Tuning a Minibinder Against a Streptomyces NUDIX Hydrolase

The starting design is a 64-residue minibinder that lays its sheet across a helix and neighbouring strands of the target, a NUDIX hydrolase from Streptomyces. All structures here are computed, so every effect on binding is a prediction rather than a measurement.

Target sequence: MTERTDPMTWTLKSERPQPAGYLTVRCRTYVQPDGKDSEWDILHGSRTVALVAFTEDGRGILVRQFRPGPGKVLAELPGGMIEPGEEVLHAAARELLEETGYQAGSAEVVMRTYLASYATLVRYAVLARDCRKVAEPTPDAEEFVDPVTLSQDAYVDHLLGGEYTDADVGLAGLVAAGLLLRKP

Starting design: MKYLKEDNYLILATRDPEDPKRFKAFVYIVKGNKMRSETIEIYDPNGDIDDVLERALKIAKEEQ

Predicted complex (target, then binder):
């Protein structure tokens, strides 16, 4: 029995050991406290932002899109790269609007963190509230996204379930929103 | 839809589909780690979205 493929799924055509050039890896040599050299492959990248965003009536906003690494369609947090010189919260508002057509009534940075110990990428978590649909999405030509909303309960379940690539942002946003309860 | 960025302001304007001279300007204002937005309705007799963006920015700055 074959599981049905999400119609937004991309077809894997080929795979090779050498990168296409999208990811930048830099080799750094450090001098350790004992004086010995240590070489590390470092993933080099830009700042990014992702949003835990709620509509005026409390629904959570997601974007379904294919993720080449996992190789499947995931319900992702809206977000993207922060352009050089761009304010973090402007980038958050821009990405939310472009990908979903929503305008946030207010937003706040709730966490700044790193992607991984071997990466220069900094990730910003944004909590956005009172979001209203004000336009049709205008994704870039090579972006294929399907914005969706979930009830608050379903949204929390999704973010706790981890089937997206910004789980650290998702959890930070839920804590900041008061939706992730601590139970005795 | 078109936007304008200046300092801590981001302005986005959309044209009313039924009146080409009416616009909504969505203003995003960042202070520290927080952002708020507001909506300004603007009539422009020339239907010029670039003028609308500049006027919305001016209005938003004067309200601060």
């Amino acid at each position: 029995m074959t599981e049905r493929t999400d119609p937004m799924t991309w077809t894997l055509k080929s795979e090779r050991p050498q990168p296409a050039g999208y990811l930048t890896v830099r080799c750094r040599t450090y001098v350790q406290p004992d004086g010995k050299d240590s070489e590390w492959d470092i993933l080099h990248g830009s700042r990014t932002v992702a949003l835990v965003a709620f509509t005026e009536d409390g629904r959570g906003i997601l974007v379904r899109q294919f993720r080449p690494g996992p190789g499947k369609v995931l319900a992702e947090l809206p977000g993207g790269m922060i352009e050089p010189g761009e304010e973090v919260l402007h980038a958050a508002a821009r990405e939310l609007l472009e990908e979903t057509g929503y305008q946030a009534g207010s937003a706040e940075v709730v966490m700044r963190t790193y992607l991984a110990s071997y990466a220069t990428l900094v990730r910003y978590a944004v909590l956005a509230r009172d979001c209203r649909k004000v336009a049709e999405p205008t994704p870039d030509a090579e972006e294929f996204v399907d914005p969706v909303t979930l009830s608050q309960d379903a949204y929390v379940d999704h973010l706790l379930g981890g089937e997206y690539t910004d789980a650290d942002v998702g959890l930070a946003g839920l804590v900041a929103a008061g939706l992730l309860l601590r139970k005795p | 839809m078109k936007y304008l960025k200046e300092d801590n302001y981001l302005i986005l304007a959309t044209r009313d589909p039924e009146d080409p001279k009416r616009f909504k300007a969505f203003v995003y204002i960042v202070k520290g780690n927080k952002m708020r937005s507001e909506t300004i309705e603007i009539y422009d007799p020339n239907g010029d979205i670039d003028d609308v963006l500049e006027r919305a920015l001016k209005i938003a700055k004067e309200e601060q």

Binder residues N33, M35 and S37 pair backbone to backbone with target V109, A107 and G105. Binder L10, L12, Y28, V30 and M35 cover the target helix at L89, H90, A93 and L97, while binder K5 forms salt bridges with target E83 and E86. Each candidate is built on and compared with the reference, the best design so far. All swaps are in the binder.

1. Problem: Y3 grazes target R94, and F26 rests on target Q103 and V134. How does Y3V/F26Y affect the thermodynamic favourability of binding? Solution: It is essentially unaffected in the prediction, so the reference stays. V3 has no steady target contact. Y26 keeps the packing and adds a hydrogen bond to the V134 backbone, with no net benefit for the pair.

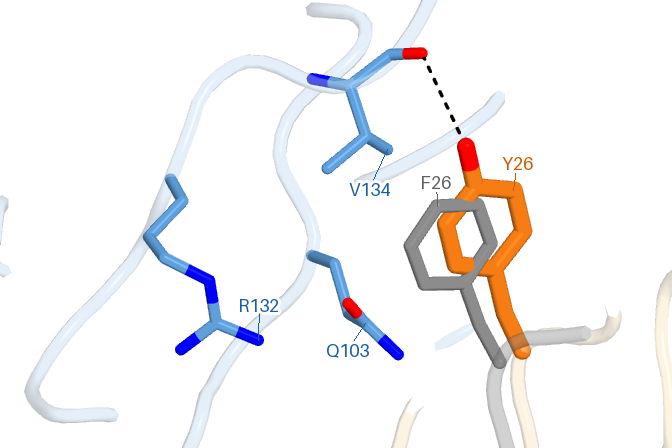
F26Y near target Q103, R132 and V134, with the old side chain gray, the new one orange and target residues blue. These views use one predicted model apiece and draw its polar contacts as dashes; only those that persist from model to model count as bonds in the text.

2. Problem: D7 brushes target E87 and H90, while M35, on the fourth strand, nestles against target L89, A93 and A107. Is D7E/M35G better, worse or the same as the reference? Solution: Worse, as modelled, and it is set aside. No reliable bound arrangement emerges. Glycine removes a hydrophobic side chain and can loosen a strand, a plausible cause, though D7E may contribute.

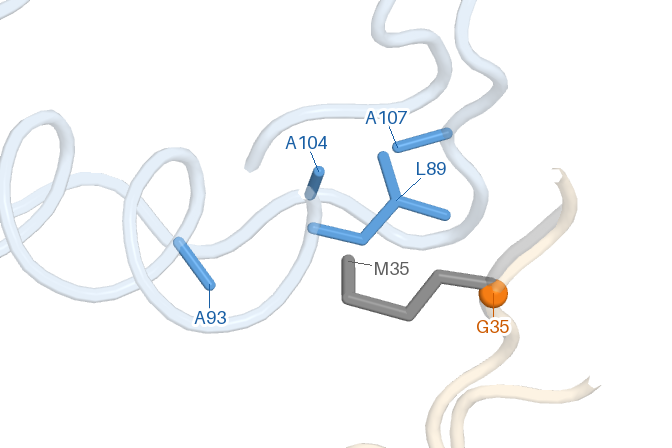
M35G beside target L89, A93, A104 and A107.

3. Problem: Y3, on the first strand, makes only glancing contact with target R94. Which direction does binding move with Y3R? Solution: Sharply upward in the prediction, and this becomes the reference. R3 forms a salt bridge with target E83. That pairing seems to outweigh both the nearby positive charge of R94 and the losses elsewhere: binder K5 gives up its salt bridges, and binder N33 a hydrogen bond to target V109.

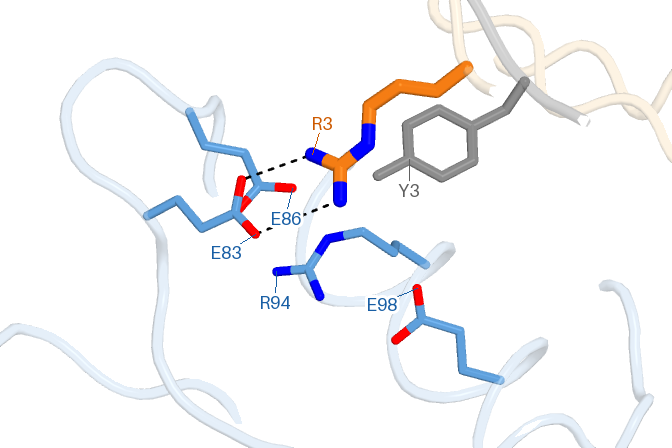
Y3R among target E83, E86, R94 and E98.

4. Problem: K5 now only skims target G85, E87 and H90. Would dropping K5R from the panel mean missing a better binder? Solution: No, it is predicted to bind about the same, and the reference stands. R5 still only skims G85 and H90, so its charge apparently finds no partner in this candidate.

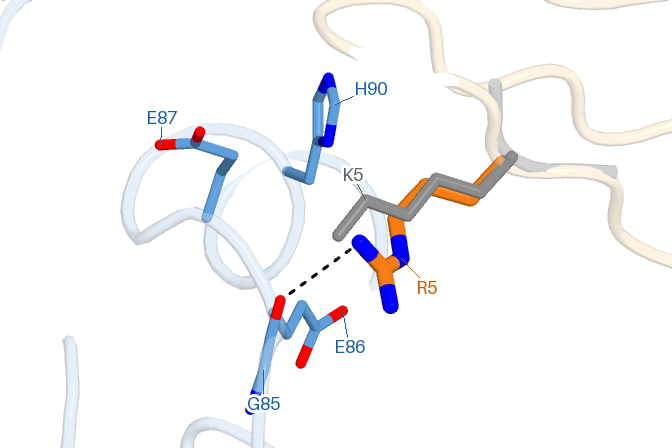
K5R near target G85, E86, E87 and H90.

5. Problem: Y9 lightly touches target H90, as R36 does target G105. Would ordering Y9W/R36S give us a better binder? Solution: No, an equivalent one is expected, and neither swap is kept. Both new side chains stay at the margin, which may explain the indifference, although binder T39 regains a hydrogen bond to target R132.

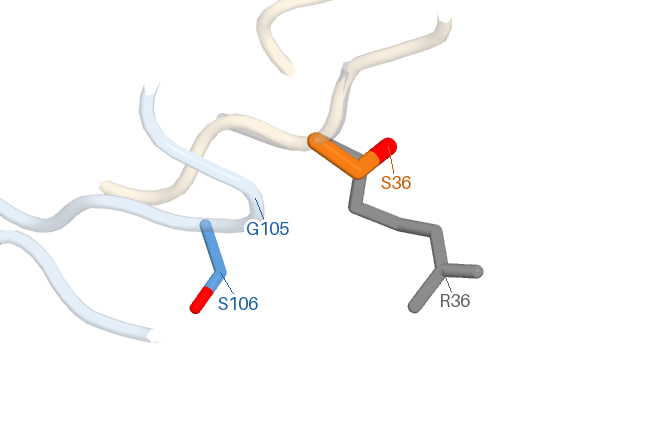
R36S beside target G105 and S106.

6. Problem: Y28 lies against target A93 and Q103, and M35 against target L89, A93 and A107. If we introduce Y28F/M35W, does binding go down? Solution: Yes, predicted binding drops steeply, and the reference stays. The binder can no longer be placed with confidence. Bulky tryptophan may not fit where flexible methionine does, but this pair alone cannot separate that from the loss of the tyrosine hydroxyl.

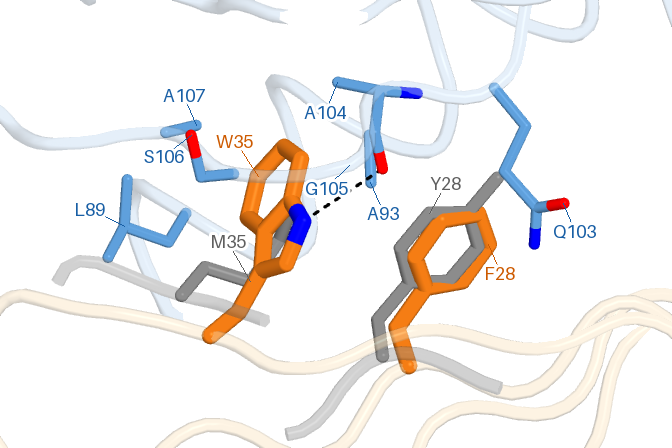
Y28F/M35W with target L89, A93, Q103 and A107.

7. Problem: N8, in a loop, hydrogen bonds through its backbone to target H90, and F26 covers target L97, Q103 and V134. How does N8Q/F26M affect the favourability of binding? Solution: It goes far down in the model, so we keep neither swap. Q8 loses the hydrogen bond, M26 loses V134, and binder L12 comes off target L97. Despite new contacts elsewhere, either a disturbed loop or thinner packing could account for the fall.

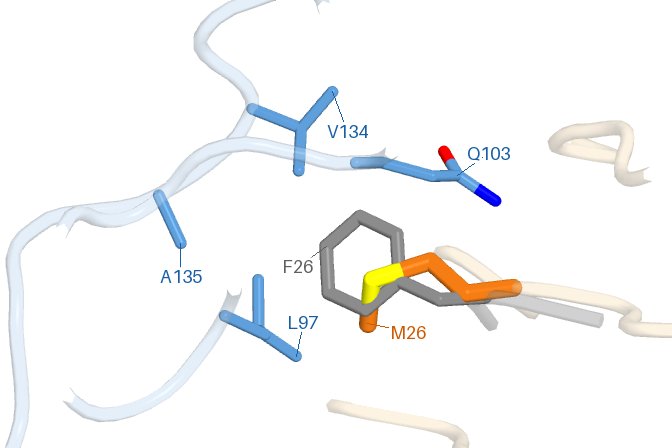
F26M against target L97, Q103, V134 and A135.

8. Problem: V27, on the third strand, scarcely reaches target Q103. Is V27Q better, worse or the same for binding? Solution: Far worse, by prediction, and it is discarded. Q27 is just as peripheral, and binder R3 even gains a salt bridge with target E86, so the contacts do not explain it. Side chains alternate faces along a strand, so valine probably points into the binder's own core, where a polar group would be costly.

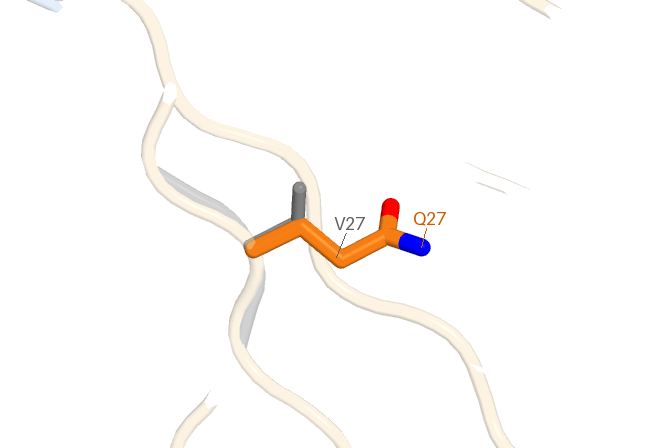
V27Q, with no target residue close enough to be drawn.

9. Problem: F26 sits on target L97, Q103 and V134, and the backbone of E38 hydrogen bonds to that same Q103. Which way does binding move with F26L/E38K? Solution: Nowhere; the prediction stays about flat, and the reference is unchanged. L26 keeps the same partners, suggesting that leucine can stand in for the ring. K38 keeps the backbone bond, which needs no particular side-chain charge.

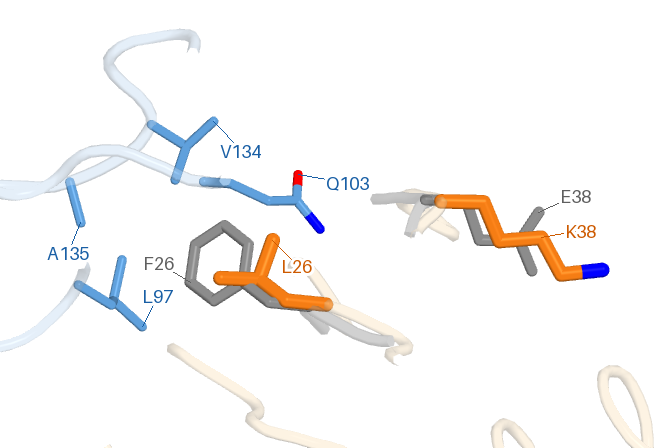
F26L/E38K near target L97, Q103, V134 and A135.

10. Problem: L12, on the second strand, leans on target R94 and L97, while R36 grazes target G105. Would skipping L12F/R36I mean missing a better binder? Solution: Yes, it is predicted to bind better, and both swaps enter the reference. F12 meets the same helix residues, perhaps covering them more fully, although binder F26 loses touch with L97. I36 hardly meets the target but might steady its strand, so the credit is unresolved.

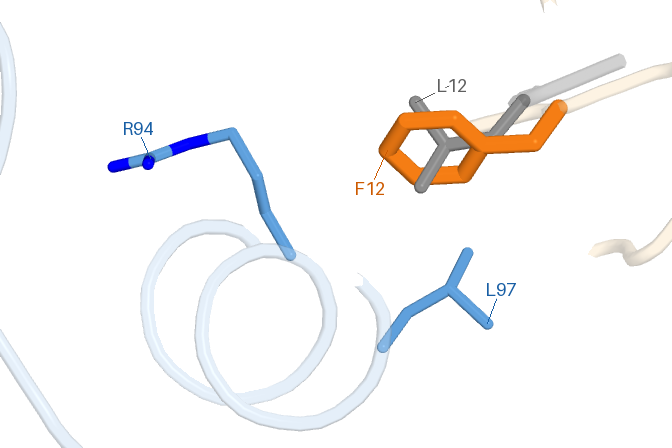
L12F against target R94 and L97.

11. Problem: F26 now contacts target Q103 and V134, and V30 sits against target L89 and H90. Would ordering F26Y/V30I give us a better binder? Solution: No, a worse one is expected, and the reference holds. Y26 again bonds to the V134 backbone, and I30 extends to target E87. Since F26Y was tolerated in candidate 1, crowding by isoleucine is the likelier cause, though neither swap is tested alone.

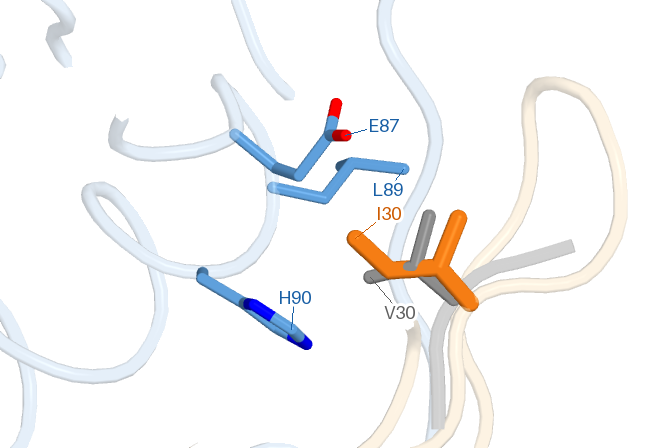
V30I beside target E87, L89 and H90.

12. Problem: D7 has only a faint contact with target H90, as V27 has with target Q103. If we introduce D7E/V27S, does binding go down? Solution: Yes, modelled binding falls a long way, and the pair is rejected. The contacts hardly change and offer no explanation. Another polar replacement for V27 fits the idea that it supports the fold, although D7E cannot be cleared.

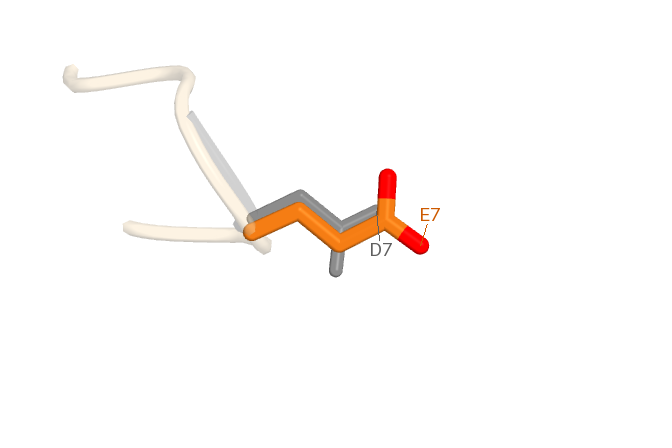
D7E, with no target residue near enough to be shown.

13. Problem: Y28, on the third strand, presses on target A93 and Q103. How does Y28F alone affect the favourability of binding? Solution: It is about unchanged in the prediction, so tyrosine stays. F28 preserves the packing, and its backbone gains a hydrogen bond to target H90. The hydroxyl looks dispensable, which points to M35W as the main trouble in candidate 6.

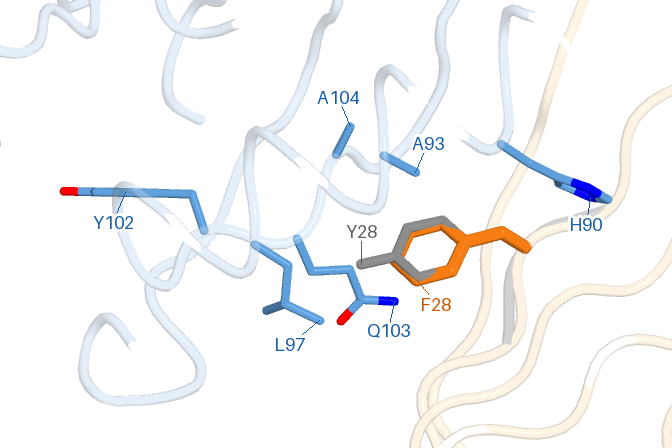
Y28F among target H90, A93, L97 and Q103.

14. Problem: F12 lies over target R94 and L97, and N33, in a loop, pairs its backbone with target V109. Is F12Q/N33H better, worse or the same as the reference? Solution: Worse, as computed, and it goes no further. Both positions keep their partners, so no lost contact explains it. Polar glutamine may be a poorer cover for hydrophobic L97, or histidine may suit the loop less well.

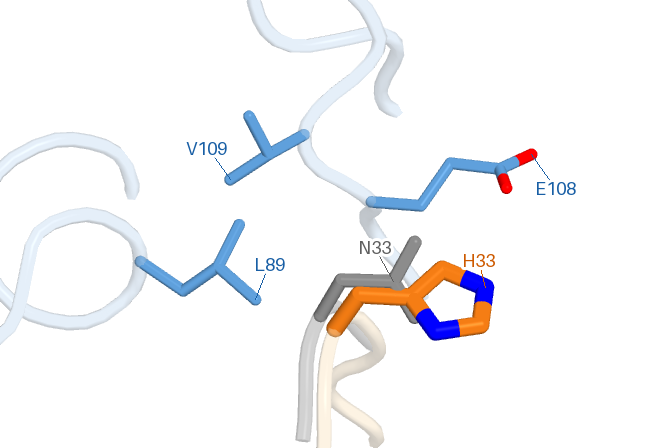
N33H near target L89, E108 and V109.

15. Problem: L10 rests on target H90, and Y28 on target A93 and Q103. Which direction does binding move with L10F/Y28E? Solution: Steeply downward in the model, leaving the reference in place. F10 still meets H90, but E28 nearly loses both partners. Binder R3 also loses its bridge to target E83, and binder N8 its bond to H90. Trading a packed ring for a charge is probably costly, and the larger F10 may also shift the sheet.

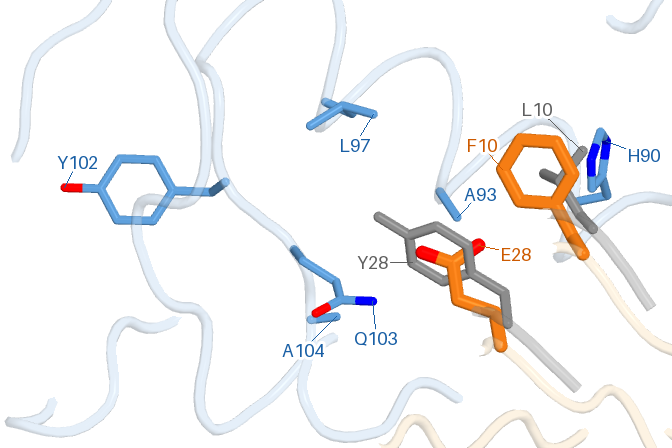
L10F/Y28E with target H90, A93, L97 and Q103.

16. Problem: K5 brushes target G85 and H90, while F12 covers target R94 and L97. Would leaving out K5R/F12M mean missing a better binder? Solution: Yes, predicted binding improves, and this becomes the reference. R5 forms salt bridges with target E83 and E86, M12 extends its packing to target E98, and binder R3 adds a bridge to E86. K5R alone made no clear difference earlier, so flexible methionine may help the arginines settle against the acidic loop.

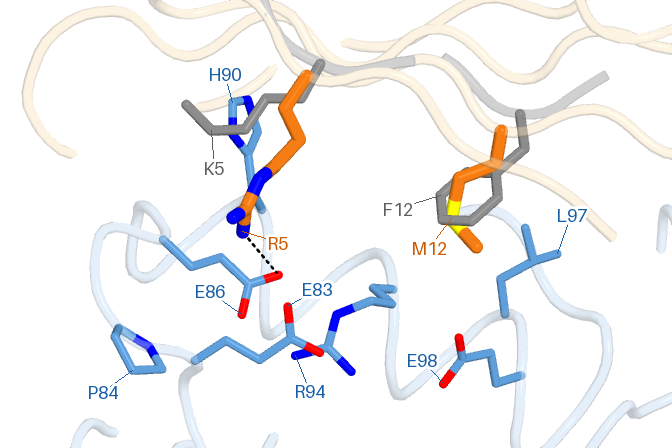
K5R/F12M among target E83, E86, R94, L97 and E98.

17. Problem: Y9, on the second strand, only just reaches target H90. Would ordering Y9F give us a better binder? Solution: No, the prediction is an equivalent one, and Y9 remains. F9 is equally marginal, suggesting that the hydroxyl does little for the interface.

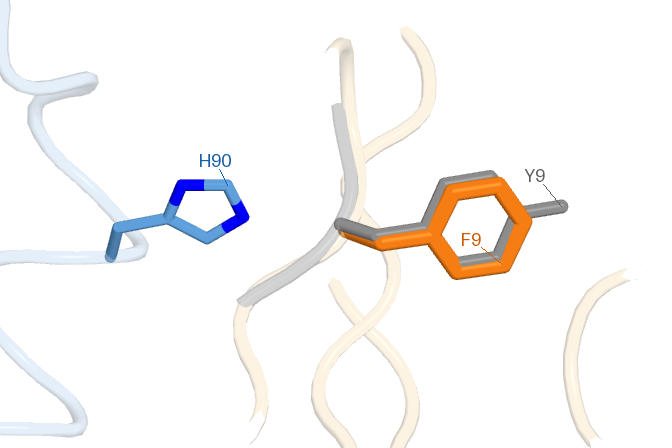
Y9F beside target H90.

18. Problem: I36 skims target G105 and S106. If we restore the original residue with I36R, does binding go down? Solution: No, predicted binding holds about steady, and the reference keeps I36. R36 makes the same faint contacts. This suggests that L12F supplied the gain in candidate 10, though the surrounding design has since changed.

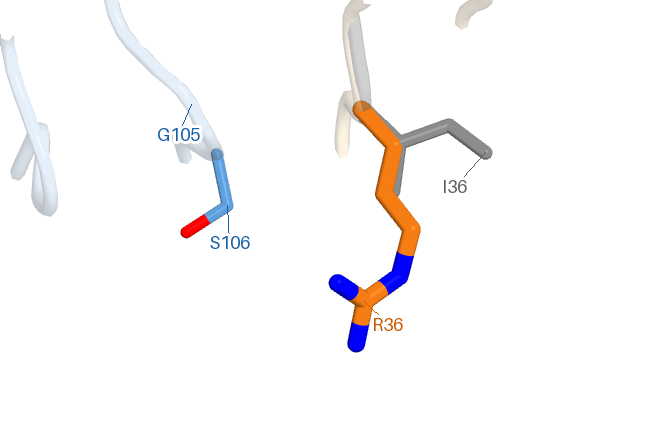
I36R next to target G105 and S106.

The best design overall is candidate 16, which carries Y3R/K5R/L12M/R36I relative to the start. It is predicted to bind far better than the starting design, and its interface is modelled with confidence.

Final design: MKRLREDNYLIMATRDPEDPKRFKAFVYIVKGNKMISETIEIYDPNGDIDDVLERALKIAKEEQ

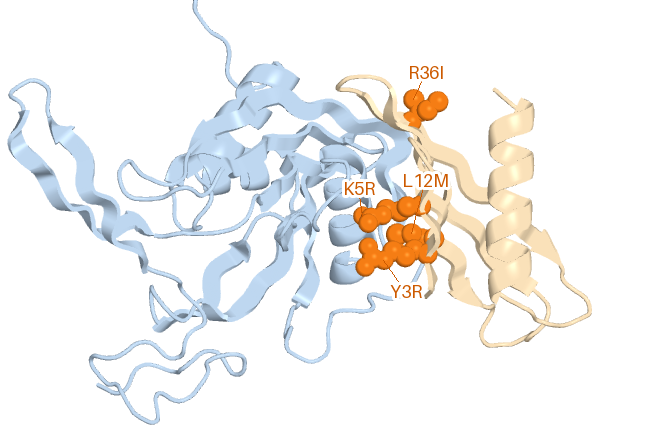
The whole final complex, with the target pale blue, the binder pale orange and side chains that differ from the start as orange spheres.

What, then, does this target want? The predictions favor positive charge on the binder's first strand, facing target E83 and E86. Arginine at position 3 gives the clearest gain, while arginine at 5 forms its bridges only in the company of M12. Over the target helix they favor hydrophobic side chains of suitable size: methionine or phenylalanine at binder position 12, an aromatic ring at 28, and L10, V30 and M35 left as they are. Binder position 26 appears to accept phenylalanine, tyrosine or leucine, each of which reaches target V134.

The favored designs also preserve the backbone pairing of binder N33, M35 and S37 with the target strand, and the bond from binder N8 to target H90. Binder positions 9, 36 and 38 look tolerant. The predictions argue against a polar residue at 27, however little it touches the target. On the less certain evidence of paired swaps, they also argue against a negative charge at 28, extra bulk at 30, and glycine or tryptophan at 35.